The target is a bacterial xylose isomerase-like TIM barrel domain-containing protein, or possibly one domain of it, with the sequence: MNQYPFRLGTTSYIIPAEILPNVRYLAGKVQDVELVLFEVEEGSGNLPNSKQIAELCNIAADNDLTYTVHLPLDLRLADDGSPLHTSLEKAKRVIDCTRELDPWAYVLHLDGKSVRGGAVTKVMRHWQDNAVRSLEIVGRWAGDLKKLAVENIEGYPLNFYEPVLEQIAVSRAVDIGHLWLDHNDPVAYLRKALPRTSVIHIHGIDGRDHKSLAHVPAEKLHAVFDELVRAKYQGVLTIEVFSEDDFLTSCAAIKAIMKEKTFFPA

The starting binder is a nanobody (VHH) of 115 residues: QVQLQESGGGLVQAGGSLRLSCAASGSISSMDVMTWYRQAPGKQREWVATMIGDRVLKYASSVEGRFTLSRDNAKNTVYLQMNSLKPEDTAVYYCNLERSSGEYWGQGTQVTVSS

Structure prediction before any mutation:
């Protein structure tokens, strides 16, 4: 049921239910589901147990479905340079929990808050070295560096992560919705990023982010999808929304845009 | 950085209602996880309810059917409507925001349910 050269996906929270009913609803409608996972105190989060993981595996096998996983916290080392930081502890638990699903990618952010506004060269280099170290640690847990997809986030310079990505062979995640929100050109960004990109996040803005693509002017959608077709992108494209109406209207918007283009389905 | 401020606590008779607010100093993202906890004197902190985006994900079994979690994004505020209050609901109630950049806690608001 793959209509496009890429794997269409959305979040695990499209209908007002927990993860597993959402995945059952989405099976046969998409090729990837982004598992939105979190931990709260007293073990009250939504990490799937082993029985739920087994069922998610069965749904994936029966429906040509993959999962992506967004790591919960921006990665960093502790202040003393050790790996004993909550971001790494939570990443490990999420990776261990989801390993059996063989995720398409682990999408993550790097914590650059201390230096994103600028820093002297020595401080910036130190941050970059620690970011590489963090990625090496998480990559060992994931079993493959290419499974890690480093995402651009709003409020950072567009090329902020490039020195890190030059030092370690991880993948990229590209968030188009946040590029639009920051008034940046997503096509120019994609031309540089796509060769390493395994996940694209896309969503519209209607007062806030993560709304239907129906709110995006058609010419902006065409520009992005023209570039995905030109580059023959075959990764995951996630409609990152959280309601059935936003999902369905976004699917309709993509269908309308893509029927005007020449491509080979994946 | 996000700062959280709870309000709306107070003294109420059993069977009564209160509405707690948790106001954030900045925008709350659709990817933010907002959680209410409570802590009674001498007890461990207890999870109450969690939402992400506009979706309530789960209520603790002890409050389900009585408490309702909601969100007003224009005011950057999460609400906990507490109905049919019982003396065992007496606690300091805390809101928590978890986002990729970190975890943030409010100072708490006291709820006292008299019998």
């Amino acid at each position: 049921m793959n209509q496009y050269p890429f794997r269409l996906g959305t979040t695990s929270y499209i209908i007002p239910a927990e993860i597993l009913p959402n995945v059952r609803y989405l099976a046969g409608k998409v090729q990837d589901v982004e598992l939105v996972l979190f931990e709260v105190e007293e073990g009250s989060g939504n990490l799937p147990n082993s029985k739920q993981i087994a069922e998610l595996c069965n749904i994936a096998a029966d429906n040509d479905l993959t999962y992506t996983v967004h790591l919960p916290l921006d990665l960093r080392l502790a202040d003393d340079g050790s790996p004993l930081h909550t971001s790494l502890e939570k990443a490990k638990r999420v990776i261990d929990c989801t390993r059996e699903l063989d995720p398409w990618a682990y999408v993550l952010h790097l914590d650059g808050k201390s230096v994103r506004g600028g820093a002297v060269t020595k401080v910036m280099r130190h941050w970059q070295d620690n970011a590489v170290r963090s990625l090496e640690i998480v990559g060992r847990w994931a079993g493959d560096l290419k499974k890690l997809a480093v995402e651009n986030i709003e409020g950072y310079p567009l090329n902020f992560y490039e020195p890190v990505l030059e030092q370690i062979a991880v993948s990229r995640a590209v968030d188009i919705g946040h590029l639009w929100l920051d008034h940046n050109d997503p096509v120019a960004y994609l031309r540089k990023a796509l060769p390493r990109t395994s996940v694209i996040h896309i969503h519209g803005i209607d007062g806030r982010d993560h709304k239907s693509l129906a709110h995006v002017p058609a010419e902006k959608l065409h520009a992005v999808f023209d570039e995905l077709v030109r580059a023959k992108y075959q990764g995951v494209l996630t409609i990152e929304v959280f309601s059935e109406d936003d999902f369905l209207t976004s699917c309709a918007a993509i269908k309308a845009i893509m029927k005007e283009k020449t491509f080979f389905p994946a | 950085q996000v700062q959280l401020q709870e309000s709306g606590g107070g003294l109420v008779q059993a069977g009564g209602s209160l509405r707690l607010s948790c106001a954030a100093s900045g925008s709350i993202s659709s990817m933010d996880v907002m959680t209410w906890y409570r802590q009674a004197p001498g007890k461990q902190r207890e999870w109450v309810a969690t939402m992400i985006g506009d979706r309530v994900l789960k209520y603790a079994s002890s409050v389900e059917g009585r408490f309702t979690l909601s969100r007003d994004n224009a005011k950057n505020t999460v609400y906990l409507q507490m109905n049919s209050l019982k003396p065992e609901d007496t606690a300091v109630y805390y809101c928590n925001l978890e986002r990729s950049s970190g975890e943030y806690w409010g100072q708490g608001t006291q709820v006292t349910v008299s019998s």

The site consists mostly of target loops, and residues are numbered sequentially along each chain rather than by an antibody scheme. A hydrophobic surface including target Y13, P16, V36, F38 and F242 receives the binder's CDR1 and CDR2. Around it, binder R45, D54 and E98 form salt bridges with target E41, R208 and K90, respectively, while S100 in CDR3 hydrogen-bonds to target D74 and H109. Every structure and every effect on binding described here comes from computation rather than experiment.

## Candidate 1: positions 33 and 58

Mutating the binder from V to L at position 33 in CDR1 and K to R at position 58 in CDR2 is predicted to be damaging. Originally, V33 rests against target F38 and K58 only grazes target E18. Both mutations preserve the character of the side chain, yet the candidate cannot be placed reliably on the target, so no new contacts explain the loss. The starting design is retained.

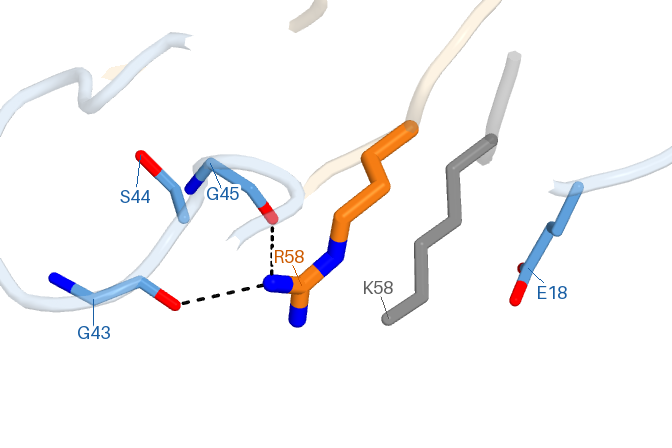
K to R at position 58, with the old side chain in gray, the new one in orange, and target E18, G43, S44 and G45 in blue. Dashes in these pictures mark polar contacts in a single prediction; the text goes by what most predictions agree on, which may be fewer bonds.

## Candidate 2: positions 99 and 101

With R to K at position 99 and S to W at position 101, both in CDR3, the modelled interaction gets weaker. R99 lightly touches target P72 and L73, as S101 does target D74 and K113. A bulky indole might be hard to accommodate, but the candidate's pose is too uncertain to show this. Neither mutation is kept.

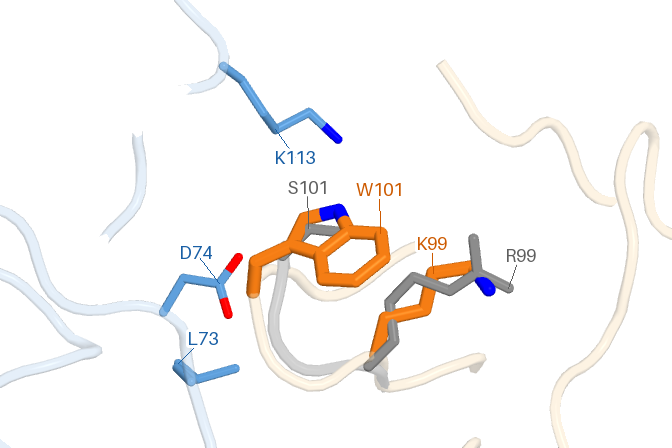
R to K at position 99 and S to W at position 101, overlaid on the earlier pose beside target L73, D74 and K113.

## Candidate 3: positions 30, 55 and 101

The combination of S to K at position 30, R to L at position 55 and S to A at position 101 is predicted to be deleterious. In CDR1, S30 hydrogen-bonds to target R208, which a lysine could repel. In CDR2, R55 hydrogen-bonds to the backbone of target I14 and F242, which a leucine side chain cannot do. S101 makes only marginal contact. Without a dependable pose these explanations remain inferences, and the candidate is discarded.

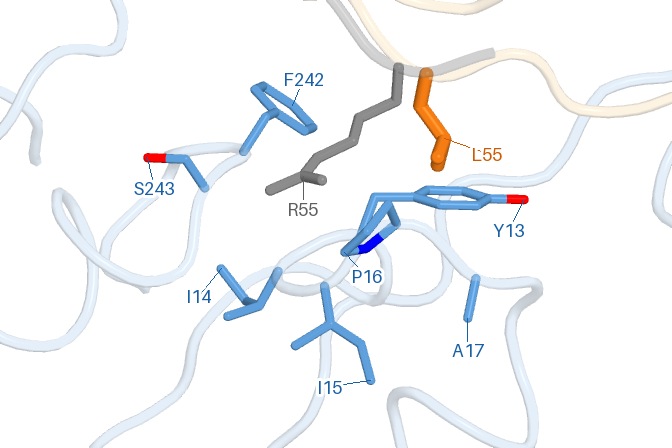
R to L at position 55, with target Y13 through A17, F242 and S243.

## Candidate 4: positions 30 and 98

After S to F at position 30 and E to D at position 98, the modelled interface deteriorates. Phenylalanine lacks the hydroxyl that S30 offers target R208, and the shorter aspartate in CDR3 may not reach target K90, the salt-bridge partner of E98. No reliable arrangement emerges to distinguish these possibilities, and the starting design stands.

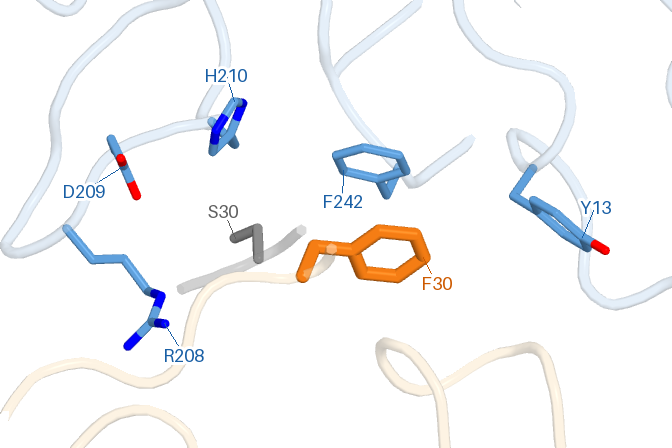
S to F at position 30, near target Y13, R208, D209, H210 and F242.

## Candidate 5: positions 29 and 52

Pairing S to T at position 29 with I to A at position 52 is predicted to be harmful. S29 in CDR1 merely brushes target D209 and H210, whereas I52 in CDR2 lies against target V36. Loss of hydrophobic bulk at position 52 is a plausible cause, although the new complex is too poorly defined to confirm it. Both mutations are dropped.

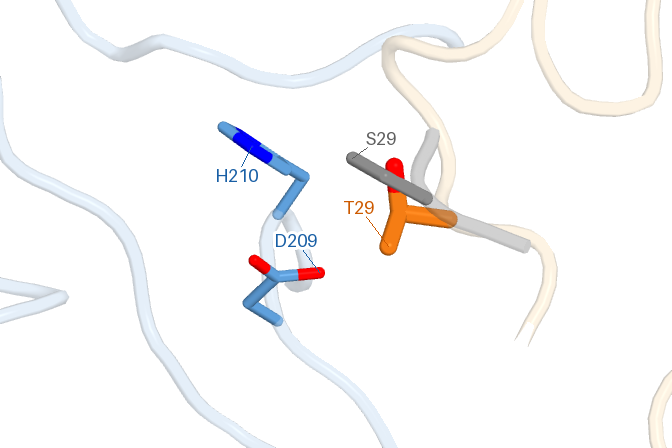
S to T at position 29, superimposed on the earlier pose next to target D209 and H210.

## Candidate 6: positions 29, 54 and 55

Together, S to E at position 29, D to E at position 54 and R to M at position 55 are predicted to be neutral. E29 finds no stable partner, and E54 in CDR2 preserves the salt bridge to target R208. M55 gives up arginine's hydrogen bonds but lies against target I15, P16 and F242, suggesting that nonpolar contact can substitute for them. Nearby, binder I52 gains target F38 and binder V56 gains target Y13, while binder L57 loses both. The starting sequence remains the best design so far.

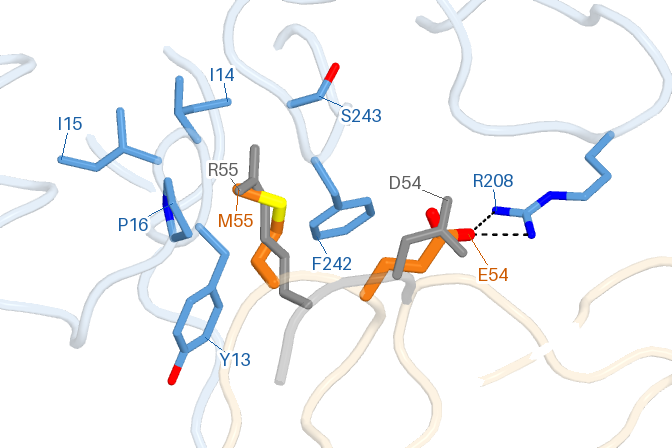
D to E at position 54 and R to M at position 55, among target residues including I15, P16, R208 and F242.

## Candidate 7: positions 58 and 98

With K to R at position 58 and E to Q at position 98, the modelled interaction gets much stronger. Where lysine hardly reaches target E18, R58 forms a salt bridge with it and hydrogen-bonds to the backbone of target G45, a dual role suited to the broad guanidinium group. Q98 replaces the salt bridge to target K90 with a hydrogen bond. Elsewhere, binder I52, V56 and S101 engage target F38, Y13 and K113, respectively, while binder S30 and M31 release target H210.

The same arginine appears in candidate 1, so any benefit from it seems to depend on the accompanying mutation. This candidate becomes the best design so far.

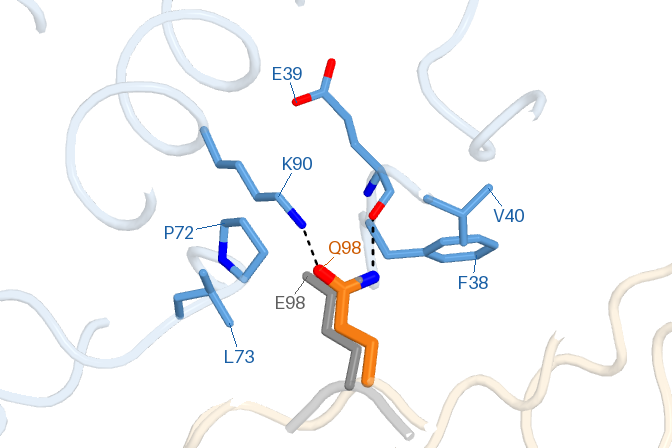
E to Q at position 98, with target F38, E39, V40, P72, L73 and K90.

## Candidate 8: positions 100 and 101

Introducing S to D at position 100 and S to Y at position 101 is predicted to be severely damaging. S100 hydrogen-bonds to target D74 through both backbone and side chain, and the backbone of S101 bonds to target K113. Aspartate would put a negative charge beside target D74, so repulsion is a reasonable inference, though no trustworthy pose is available. The mutations are rejected.

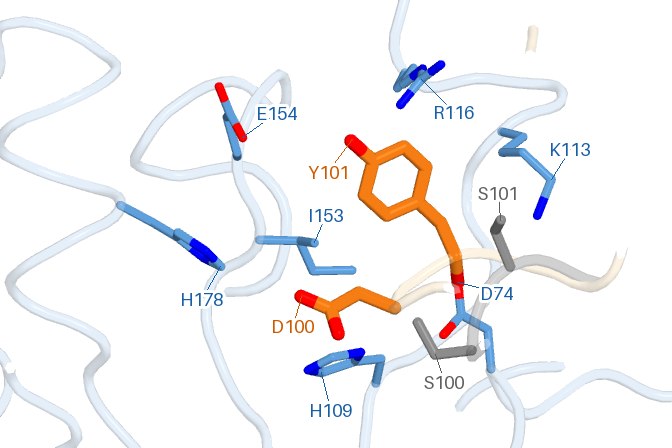
S to D at position 100 and S to Y at position 101, with target residues including D74, H109 and K113.

## Candidate 9: positions 56, 58 and 101

Following V to W at position 56, R to N at position 58 and S to L at position 101, the modelled interface deteriorates sharply. Asparagine is short and uncharged and cannot reproduce the salt bridge from R58 to target E18. Tryptophan may crowd the place where V56 in CDR2 meets target Y13, while leucine could in principle keep the backbone bond from S101 to target K113. The candidate's placement is uncertain, the causes cannot be separated, and candidate 7 remains the best design so far.

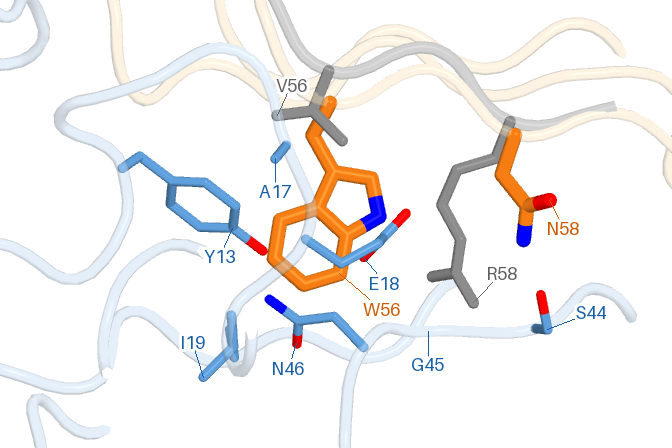
V to W at position 56 and R to N at position 58, overlaid on the earlier pose near target Y13, E18 and G45.

## Candidate 10: positions 52 and 55

Changing I to F at position 52 and R to F at position 55 is predicted to be advantageous. In the best design so far, I52 touches target Y13 and F38; F52 keeps these and extends to target V36 and F242. R55 by now rests only against target P16, whereas F55 also meets target Y13 and I15. The aromatic rings probably cover this hydrophobic surface more completely, although their separate contributions are unknown. Both are carried forward.

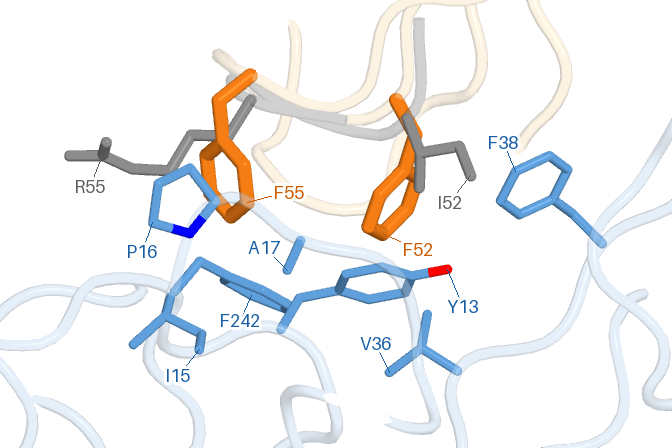
I to F at position 52 and R to F at position 55, among target residues including Y13, I15, P16, V36, F38 and F242.

## Candidate 11: positions 35, 55 and 100

The set of T to D at position 35, F to S at position 55 and S to P at position 100 is predicted to be highly deleterious. T35 in CDR1 skims target V40, while D35 has no lasting contact. The small S55 retains target P16 but loses target Y13 and I15. P100 keeps the backbone bond to target D74 and touches target H109, but lacks serine's side-chain hydrogen bonds to them. Both the hydrophobic and polar losses may matter, and nothing is kept.

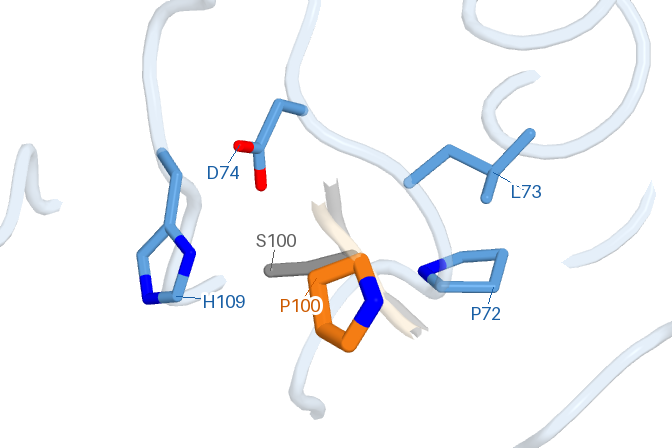
S to P at position 100, beside target P72, L73, D74 and H109.

## Candidate 12: positions 100 and 101

When S to D at position 100 accompanies S to P at position 101, the modelled interaction gets far weaker. Neither new residue holds a steady contact, so the bonds to target D74, H109 and K113 disappear. Binder Q98 also loses target K90, and binder F55 loses target I15. The aspartate shared with candidate 8 again suggests repulsion from target D74, though proline may also distort the loop. Candidate 10 is retained.

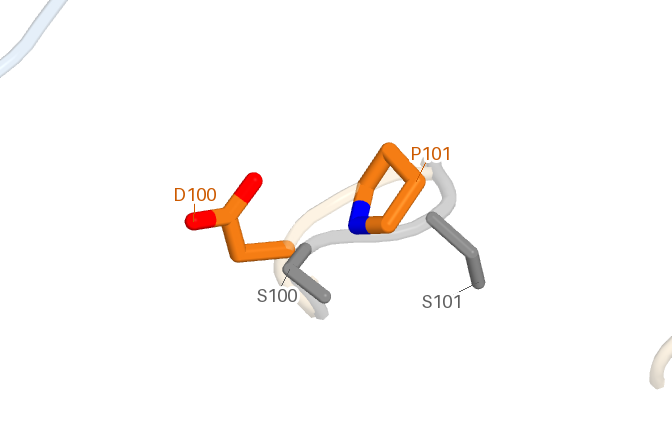
S to D at position 100 and S to P at position 101, with the old binder overlaid on the new pose and no target residue near enough to draw.

## Candidate 13: positions 52 and 56

Mutating F to V at position 52 and V to Y at position 56 is predicted to be harmful. V52 retains target F38 but no longer reaches target Y13, V36 or F242. Y56 leaves target Y13 for target F38, N46 and the backbone of S44. Binder F55 shifts from target I15 and P16 to F38, and binder R58 loses its bond to target G45. New contacts, including one from binder S29 to target D209, apparently do not compensate, and the candidate is set aside.

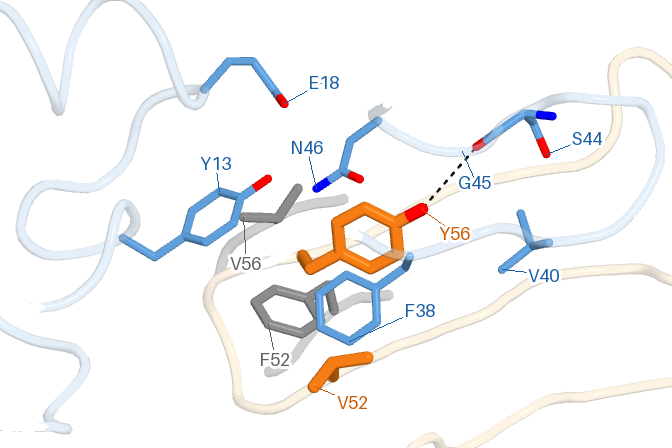
F to V at position 52 and V to Y at position 56, with target residues including Y13, F38, S44 and N46.

## Candidate 14: positions 55 and 101

F to W at position 55 with S to Y at position 101 is predicted to be tolerated, with no clear gain. Like phenylalanine, W55 contacts target Y13 and P16; it also reaches target A17 and F242 and hydrogen-bonds to the backbone of target I15. These additions do not explain the unchanged result. Y101 preserves the backbone bond to target K113, which points toward the aspartate as the likelier problem in candidate 8. The best design so far is unchanged.

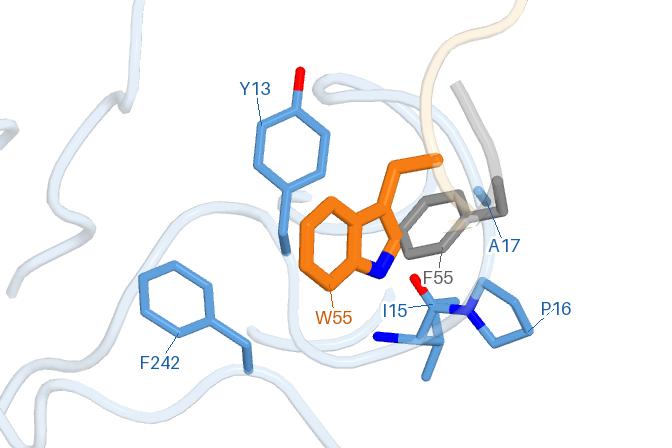
F to W at position 55, with the old binder superimposed on the new pose beside target Y13, I15, P16, A17 and F242.

## Candidate 15: positions 30, 33 and 54

With S to D at position 30, V to L at position 33 and D to E at position 54, the modelled interface improves. D30 keeps serine's contact with target F242 and adds a salt bridge to target R208. L33 rests against target F38 as valine does, and neither acid at position 54 has a stable partner in this background. Binder Y37 loses target E41, and binder F55 loses target Y13 and I15. The new charge pair is a plausible source of the gain, but it is not tested alone. All three mutations are kept.

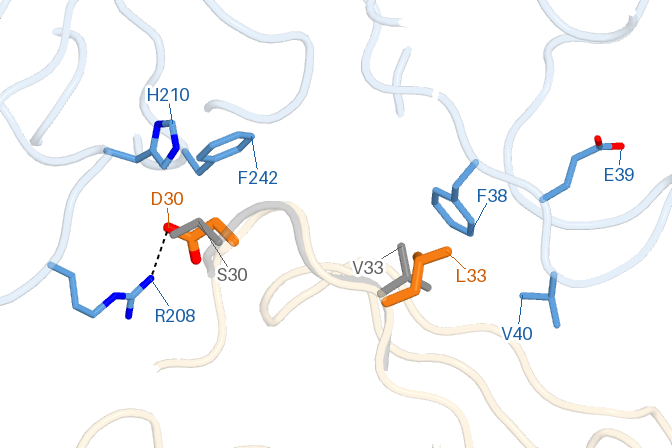
S to D at position 30 and V to L at position 33, with target residues including F38, R208, H210 and F242.

## The resulting design

Candidate 15 is the best design overall and is predicted to bind far better than the start: QVQLQESGGGLVQAGGSLRLSCAASGSISDMDLMTWYRQAPGKQREWVATMFGEFVLRYASSVEGRFTLSRDNAKNTVYLQMNSLKPEDTAVYYCNLQRSSGEYWGQGTQVTVSS

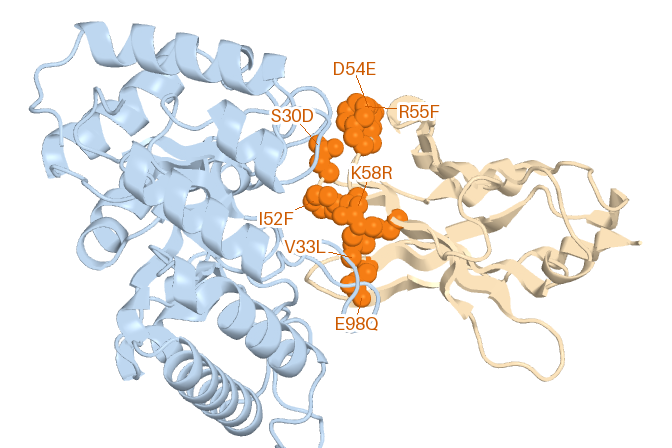
The whole final complex, with the target in pale blue, the binder in pale orange and the side chains that differ from the start as orange spheres.

Because mutations always come in groups, the preferences at individual positions are inferred. The predictions favor a hydrophobic center, with an aromatic binder F52 against target Y13, V36 and F38, supported by binder M31, L33 and V56. Binder position 55 suits a large side chain over target P16, such as phenylalanine or tryptophan, while binder W47 and T50 cover target V40.

Around this center, they favor complementary polar groups: an acid at binder position 30 for target R208, arginine at 58 for target E18 and G45, and serine at 100 for target D74 and H109. Neutral glutamine at 98, which finally lies against target L73, is favored together with R58. Position 101 holds target K113 through its backbone.

The changes to avoid, each seen in combinations predicted to weaken binding, are small side chains at binder position 52, serine or leucine at 55, bulky aromatics at 56, asparagine at 58, lysine or phenylalanine at 30, and especially aspartate or proline in place of serine at 100.